# Substitutions in a helical minibinder against a Frondihabitans protein

The starting design was a 91-residue minibinder against an NAD(P)-binding domain-containing protein from Frondihabitans. Every structure and binding outcome here was predicted, and nothing was measured.

Target sequence: MARIAIVGGNGLTARHLISRLSARGDEALALVRSGDQGPTIEALGGTPVVLDLVSSSVDDYADALRGADAVVFAAGVGGNGGDVNAVDRDGSIKSIDAAAAAGLRRFVQISAVGASGGTPSSLSGPFWEAYYAAKRAGDAHLRDSGLDWTILEPGALTEDLAADGIELGTRVSSVPISRADVAATVVAVLDEPASIGFTWELVGGDTPVVDAVKAAVAR

Starting binder: DEEAKEVVKDLREALKENPDLDPDIKIFILEYFEEGGVEKEERYVELIDYVEKNADDEQQKIARAILRRVLEEHHKHHGDYDEVLALLSEH

Binder helix 2 lay against the target helix bearing Arg15, His16, Ser19 and Arg20. Its Pro23 and Ile27 supplied packing, while Asp24, Glu31 and Glu34 formed salt bridges with the two arginines. From binder helix 1, Arg12 and Lys16 reached a neighboring target helix around Ala43. On helix 3, Tyr50 and Asn54 rested against target loop residue Leu161.

Each variant was compared with the template, meaning the best design so far. All substitutions were in the binder.

## 1. Lys16Arg + Asp24Tyr

This variant ranked far worse than the template and had no reliable pose. Lys16 had touched target Ala43, and arginine kept its charge. Asp24 had made a hydrogen bond to target His16 and a salt bridge to target Arg20. A bulky, neutral tyrosine cannot form that bridge, making it the likelier cause, though the pair was not separated.

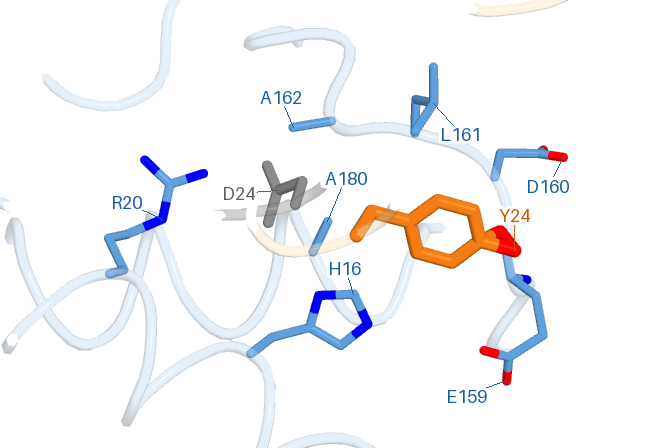
Asp24Tyr near target His16, Arg20 and Leu161, with the old side chain gray, the new one orange and target residues blue. In every panel, a dashed line is a polar contact in that particular model; the description keeps to bonds found in a majority of the models.

## 2. Leu15Met + Glu31Gln + Glu34Trp

The model found this variant much less likely to bind and could not place it with confidence. Leu15 had only grazed target Ala43, but both glutamates had formed salt bridges with target Arg15. Removing the two charges together may have left that arginine poorly paired.

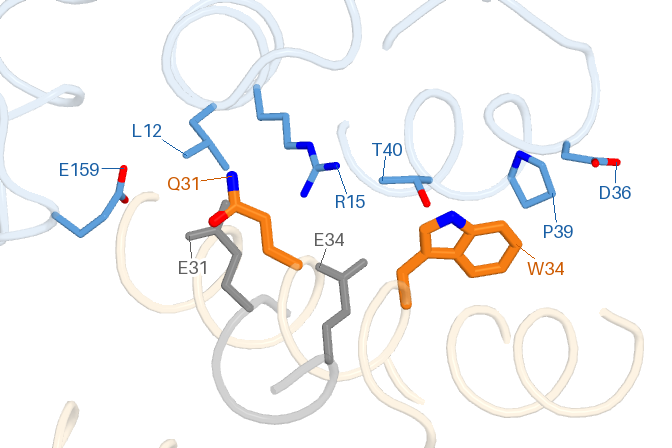
Glu31Gln and Glu34Trp beside target Arg15, Thr40 and Glu159.

## 3. Arg12Ile + Pro23Val

These substitutions were predicted to be very harmful, and no dependable complex emerged. Arg12 had lain across target Pro39 and Ala43 and hydrogen-bonded to Thr40, which isoleucine's side chain cannot do. Pro23 had nestled against target Ser19, Arg20 and Ala23, with a backbone hydrogen bond to Ser19. Proline also suits the start of a helix, so valine may have disturbed the local shape.

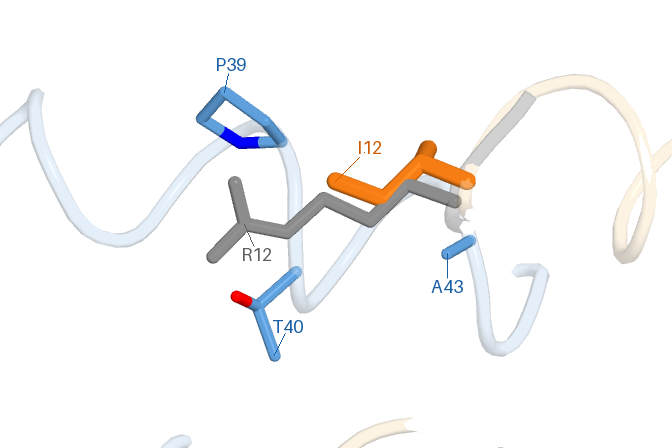
Arg12Ile beside target Pro39, Thr40 and Ala43.

## 4. Asp24Gln + Asn54Ile

The ranking fell sharply, and the binding mode became uncertain. Glutamine can hydrogen-bond, but it is longer than aspartate and has no charge to offer target Arg20. Isoleucine made helix 3 more hydrophobic where Asn54 had met target Leu161. Any benefit there was hidden in the overall loss.

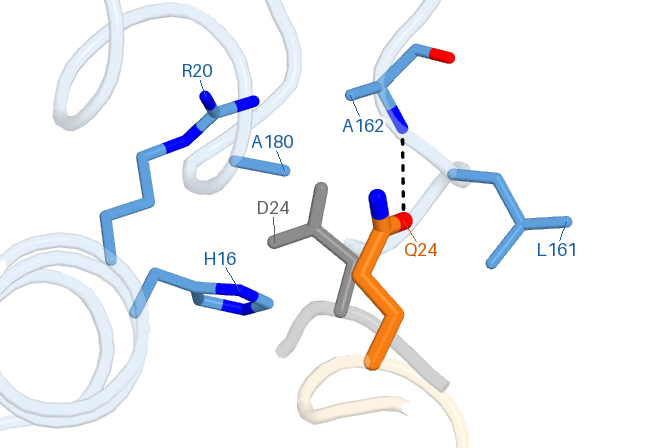
Asp24Gln near target His16, Arg20 and Ala180.

## 5. Pro23Leu + Asp24Glu

This pair ranked far worse, without a trustworthy pose. Glutamate preserved the charge facing target Arg20 but added a carbon, while leucine replaced the compact ring beside target Ser19. The start of helix 2 may have needed a close geometric fit, although either substitution could have caused the drop.

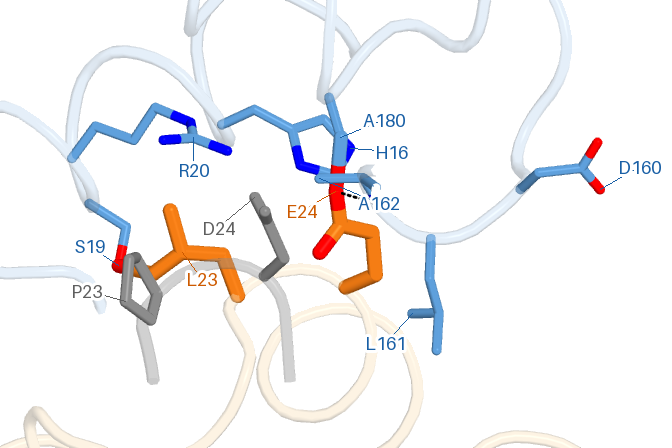
Pro23Leu and Asp24Glu near target His16, Ser19 and Arg20.

## 6. Ile27Leu + Leu30Trp + Tyr50Trp

The combination was predicted to be very harmful, although the complex could still be modelled. Leu27 kept target Arg15, His16 and Leu44 but lost Ser19, and Trp50 stayed on target Leu161. Where Leu30 had made only glancing contact, Trp30 packed against target Thr40 and Ala43 and hydrogen-bonded to Thr40. Binder Glu34 also gained a bond to that threonine, while Arg12 lost its own. Crowding by the large rings was possible, but the contacts did not clearly explain the loss.

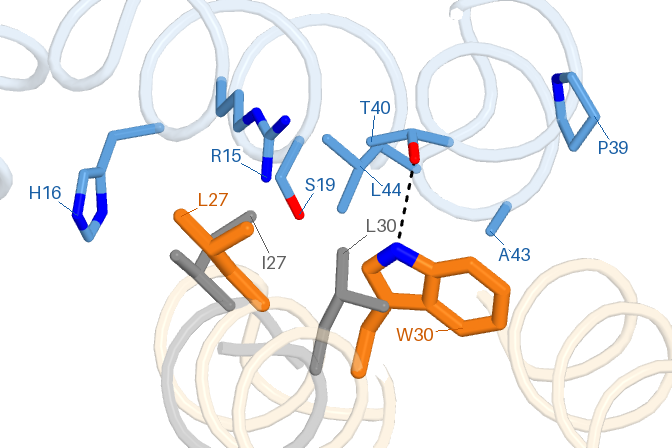
Ile27Leu and Leu30Trp among target Arg15, His16, Thr40 and Leu44.

## 7. Pro23Arg + Asn54Tyr

By the model, this variant was far less likely to bind, and its placement was unresolved. Arginine put a long, positive side chain where proline had touched target Arg20, inviting repulsion. Tyrosine added bulk at the contact with target Leu161. All the Pro23 replacements had fared badly, suggesting a need for its ring, though each came with another substitution.

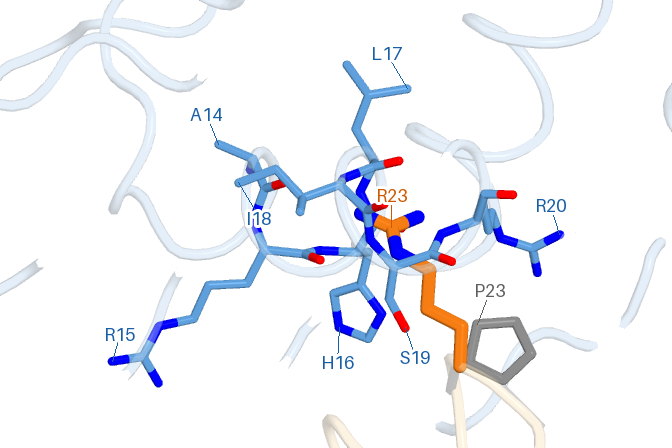
Pro23Arg near target His16, Ser19 and Arg20, with the variant laid onto the template's pose.

## 8. Lys16Trp + Ile25Leu

This variant ranked better and became the template. Lys16 had packed only against target Ala43, whereas Trp16 also covered Leu44 and hydrogen-bonded to the Ala43 backbone. Position 25, in helix 2, still just brushed target Leu161.

Other contacts shifted. Binder Phe28 met target Glu159, Tyr50 bonded to that residue's backbone, and Glu31 reached target Leu12. Binder Pro23 lost its hold on target Ser19 and Arg20. The tryptophan's broader coverage may have helped, but its effect was not isolated from that of Leu25.

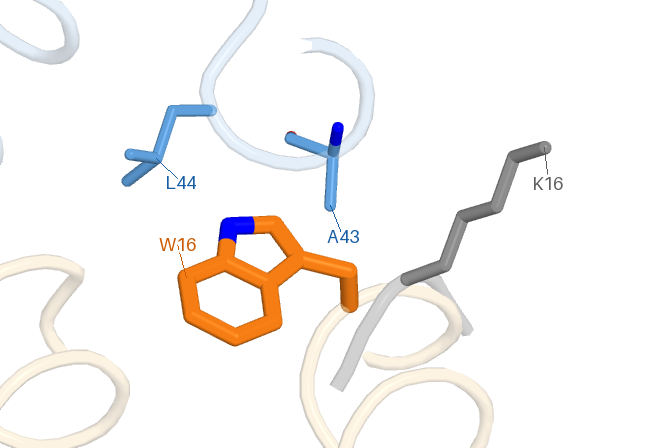
Lys16Trp beside target Ala43 and Leu44, with the old binder laid onto the new pose.

## 9. Arg12Gln + Ile27Thr + Glu34Asp

The three together ranked far worse and yielded no convincing pose. Glutamine shortened the side chain lying over target Pro39, Thr40 and Ala43. Threonine put a hydroxyl where Ile27 had packed against target Arg15, His16 and Leu44. Aspartate had less reach for the salt bridge to target Arg15. Any of these could have loosened the modelled interface.

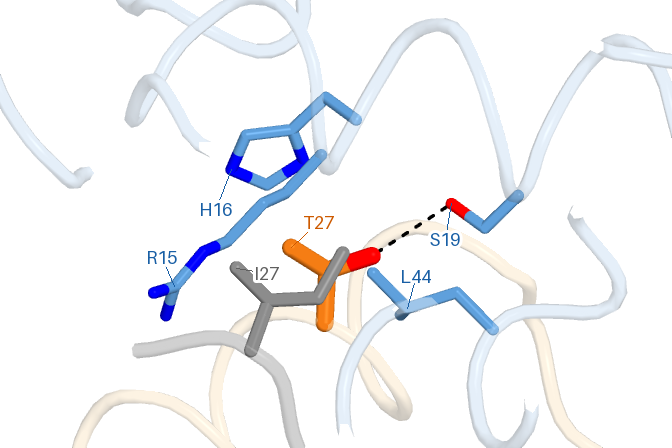
Ile27Thr among target Arg15, His16, Ser19 and Leu44.

## 10. Trp16Ala + Ile27Val + Ile48Val

This set was predicted to be helpful and was carried forward. Ala16 gave up the tryptophan's hydrogen bond and packing, keeping only slight contact with target Ala43. Val27, still hydrophobic and branched, retained target Arg15, His16 and Leu44. Position 48, in helix 3, had no persistent target contact before or after.

Binder Pro23 regained its packing on target Ser19 and Arg20 and its backbone bond to Ser19, while the new contacts that binder residues 28, 31 and 50 had made in variant 8 disappeared. Smaller side chains may have let helix 2 settle back. The tryptophan was evidently dispensable in this combination.

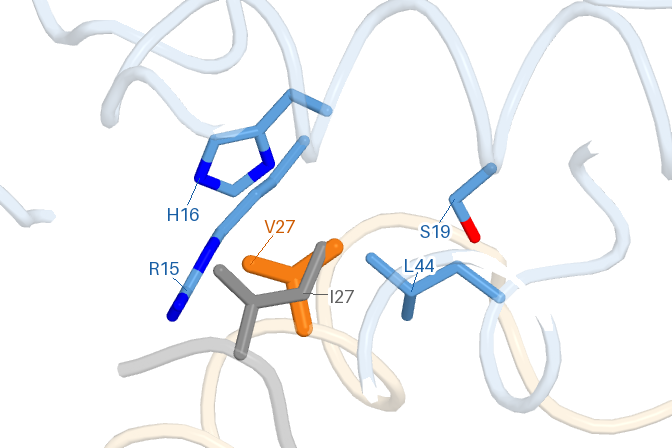
Ile27Val among target Arg15, His16, Ser19 and Leu44.

## 11. Ala16Leu + Leu30Gly + Glu31Val

The model rated this variant less likely to bind. Leu16 restored packing on target Ala43, but Gly30 lost the contact Leu30 had made with target Leu44, and glycine tends to destabilize helices. Val31 still touched target Arg15 but offered no polar group in place of the salt bridge. Those losses probably outweighed any gain on helix 1.

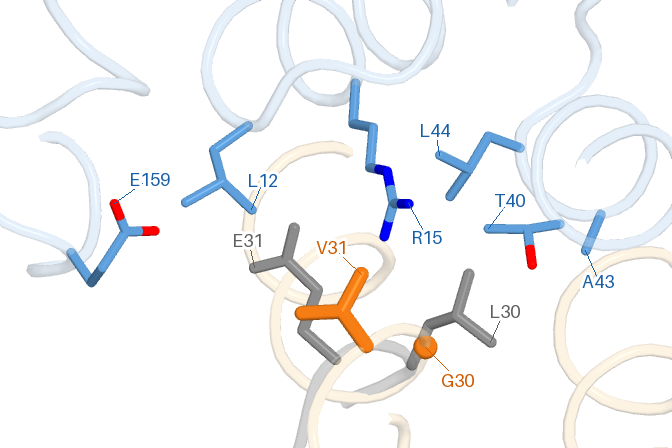
Leu30Gly and Glu31Val near target Arg15, Leu44 and Glu159.

## 12. Phe28Val + Glu31Asn

This pair was predicted to be harmless, ranking about level with the template, which was kept. Position 28 remained marginal to the interface. Asn31 traded the salt bridge and packing with target Arg15 for a hydrogen bond, and removed a negative charge close to target Glu159. Binder Glu34 gained packing on target Thr40, Asn54 on Leu161, and Tyr50 a bond to the Glu159 backbone. Gains and losses appeared to balance.

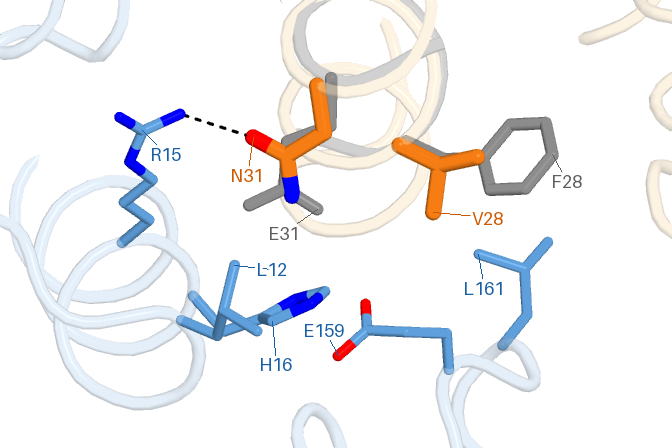
Phe28Val and Glu31Asn near target Arg15, His16, Glu159 and Leu161.

## 13. Arg12Gln + Leu25Ile

The variant ranked worse. Gln12 kept the packing on target Pro39 and Ala43 but lost arginine's hydrogen bond to Thr40, perhaps through shorter reach. Returning to Ile25 increased contact with target Leu161. The missing bond was a plausible cause, but this also undid a substitution from the improved variant 8.

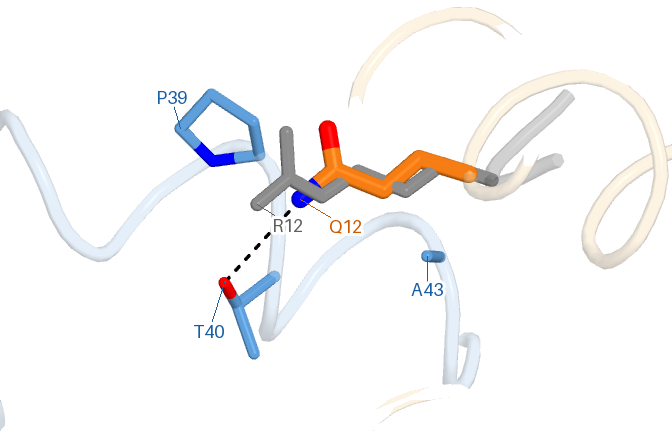
Arg12Gln beside target Pro39, Thr40 and Ala43.

## 14. Glu34Tyr + Tyr50Phe

These substitutions were predicted to be strongly harmful. Tyr34 kept a hydrogen bond to target Thr40 and added packing there, but lost the salt bridge to target Arg15. Binder Glu31 also stopped packing against that arginine. Phe50 remained on target Leu161, joined by binder Asn54. Weakened pairing with Arg15 seemed the likeliest explanation, consistent with the other Glu34 replacements, though tyrosine's hydroxyl at position 50 was lost too.

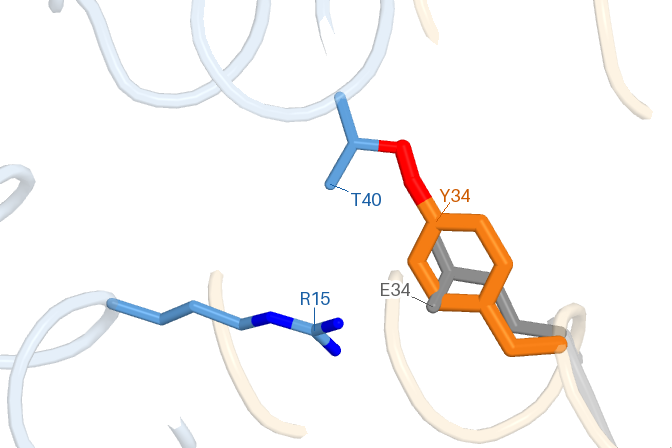
Glu34Tyr beside target Arg15 and Thr40.

## 15. Glu31Asn + Val38Met

This variant was more likely to bind, by the model, and replaced the template. Asn31 again hydrogen-bonded to target Arg15 without placing a like charge near Glu159, while binder Glu34 maintained its salt bridge. Position 38, in a binder loop, made no lasting target contact as either residue. Since Glu31Asn with Phe28Val had left the ranking level, keeping Phe28 or adding Met38 may have mattered. The contacts did not settle which.

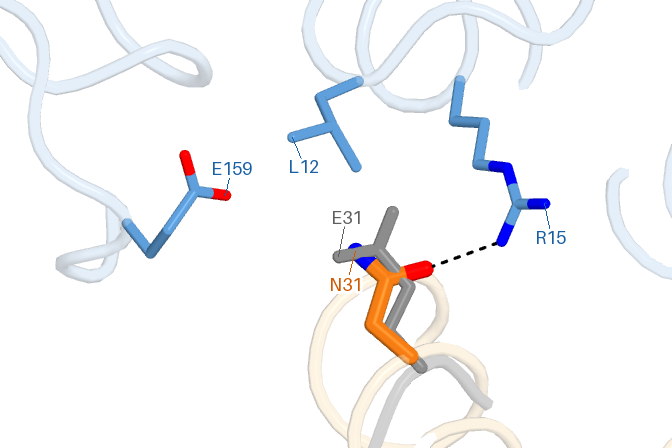
Glu31Asn near target Leu12, Arg15 and Glu159.

## The final design

Variant 15 was the best overall. It ranked far better than the start and had a confidently predicted interface. It carried Lys16Ala, Ile25Leu, Ile27Val, Glu31Asn, Val38Met and Ile48Val.

Final binder: DEEAKEVVKDLREALAENPDLDPDLKVFILNYFEEGGMEKEERYVELVDYVEKNADDEQQKIARAILRRVLEEHHKHHGDYDEVLALLSEH

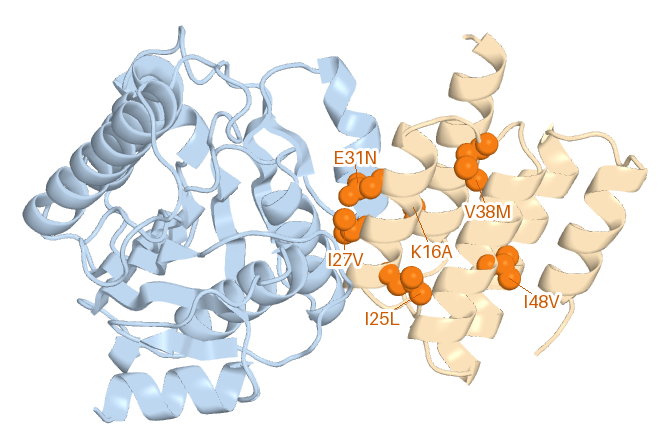
The final complex, with the target pale blue, the binder pale orange and side chains differing from the start as orange spheres.

## What the predictions favored against this target

Because substitutions came in groups, these preferences were inferred from patterns across variants. The predictions favored binder helix 2 as the center of the interface, with compact Pro23 against target Ser19 and short, acidic Asp24 engaging target His16 and Arg20. They favored modest hydrophobic side chains, Val27 and Leu30, against target Leu44, where binder Lys26 also packed.

Target Arg15 was best served by a long acid at binder position 34 and a neutral hydrogen-bonding partner at 31, which avoided repulsion from target Glu159. On the flanks, the favored design kept Arg12 reaching target Thr40 and Tyr50 resting on target Leu161, while alanine sufficed at binder position 16.

The predictions argued against replacing binder Arg12, Pro23, Asp24 or Glu34, making position 27 polar, or putting glycine or tryptophan at 30. Extra contacts from larger side chains did not reliably improve predicted binding.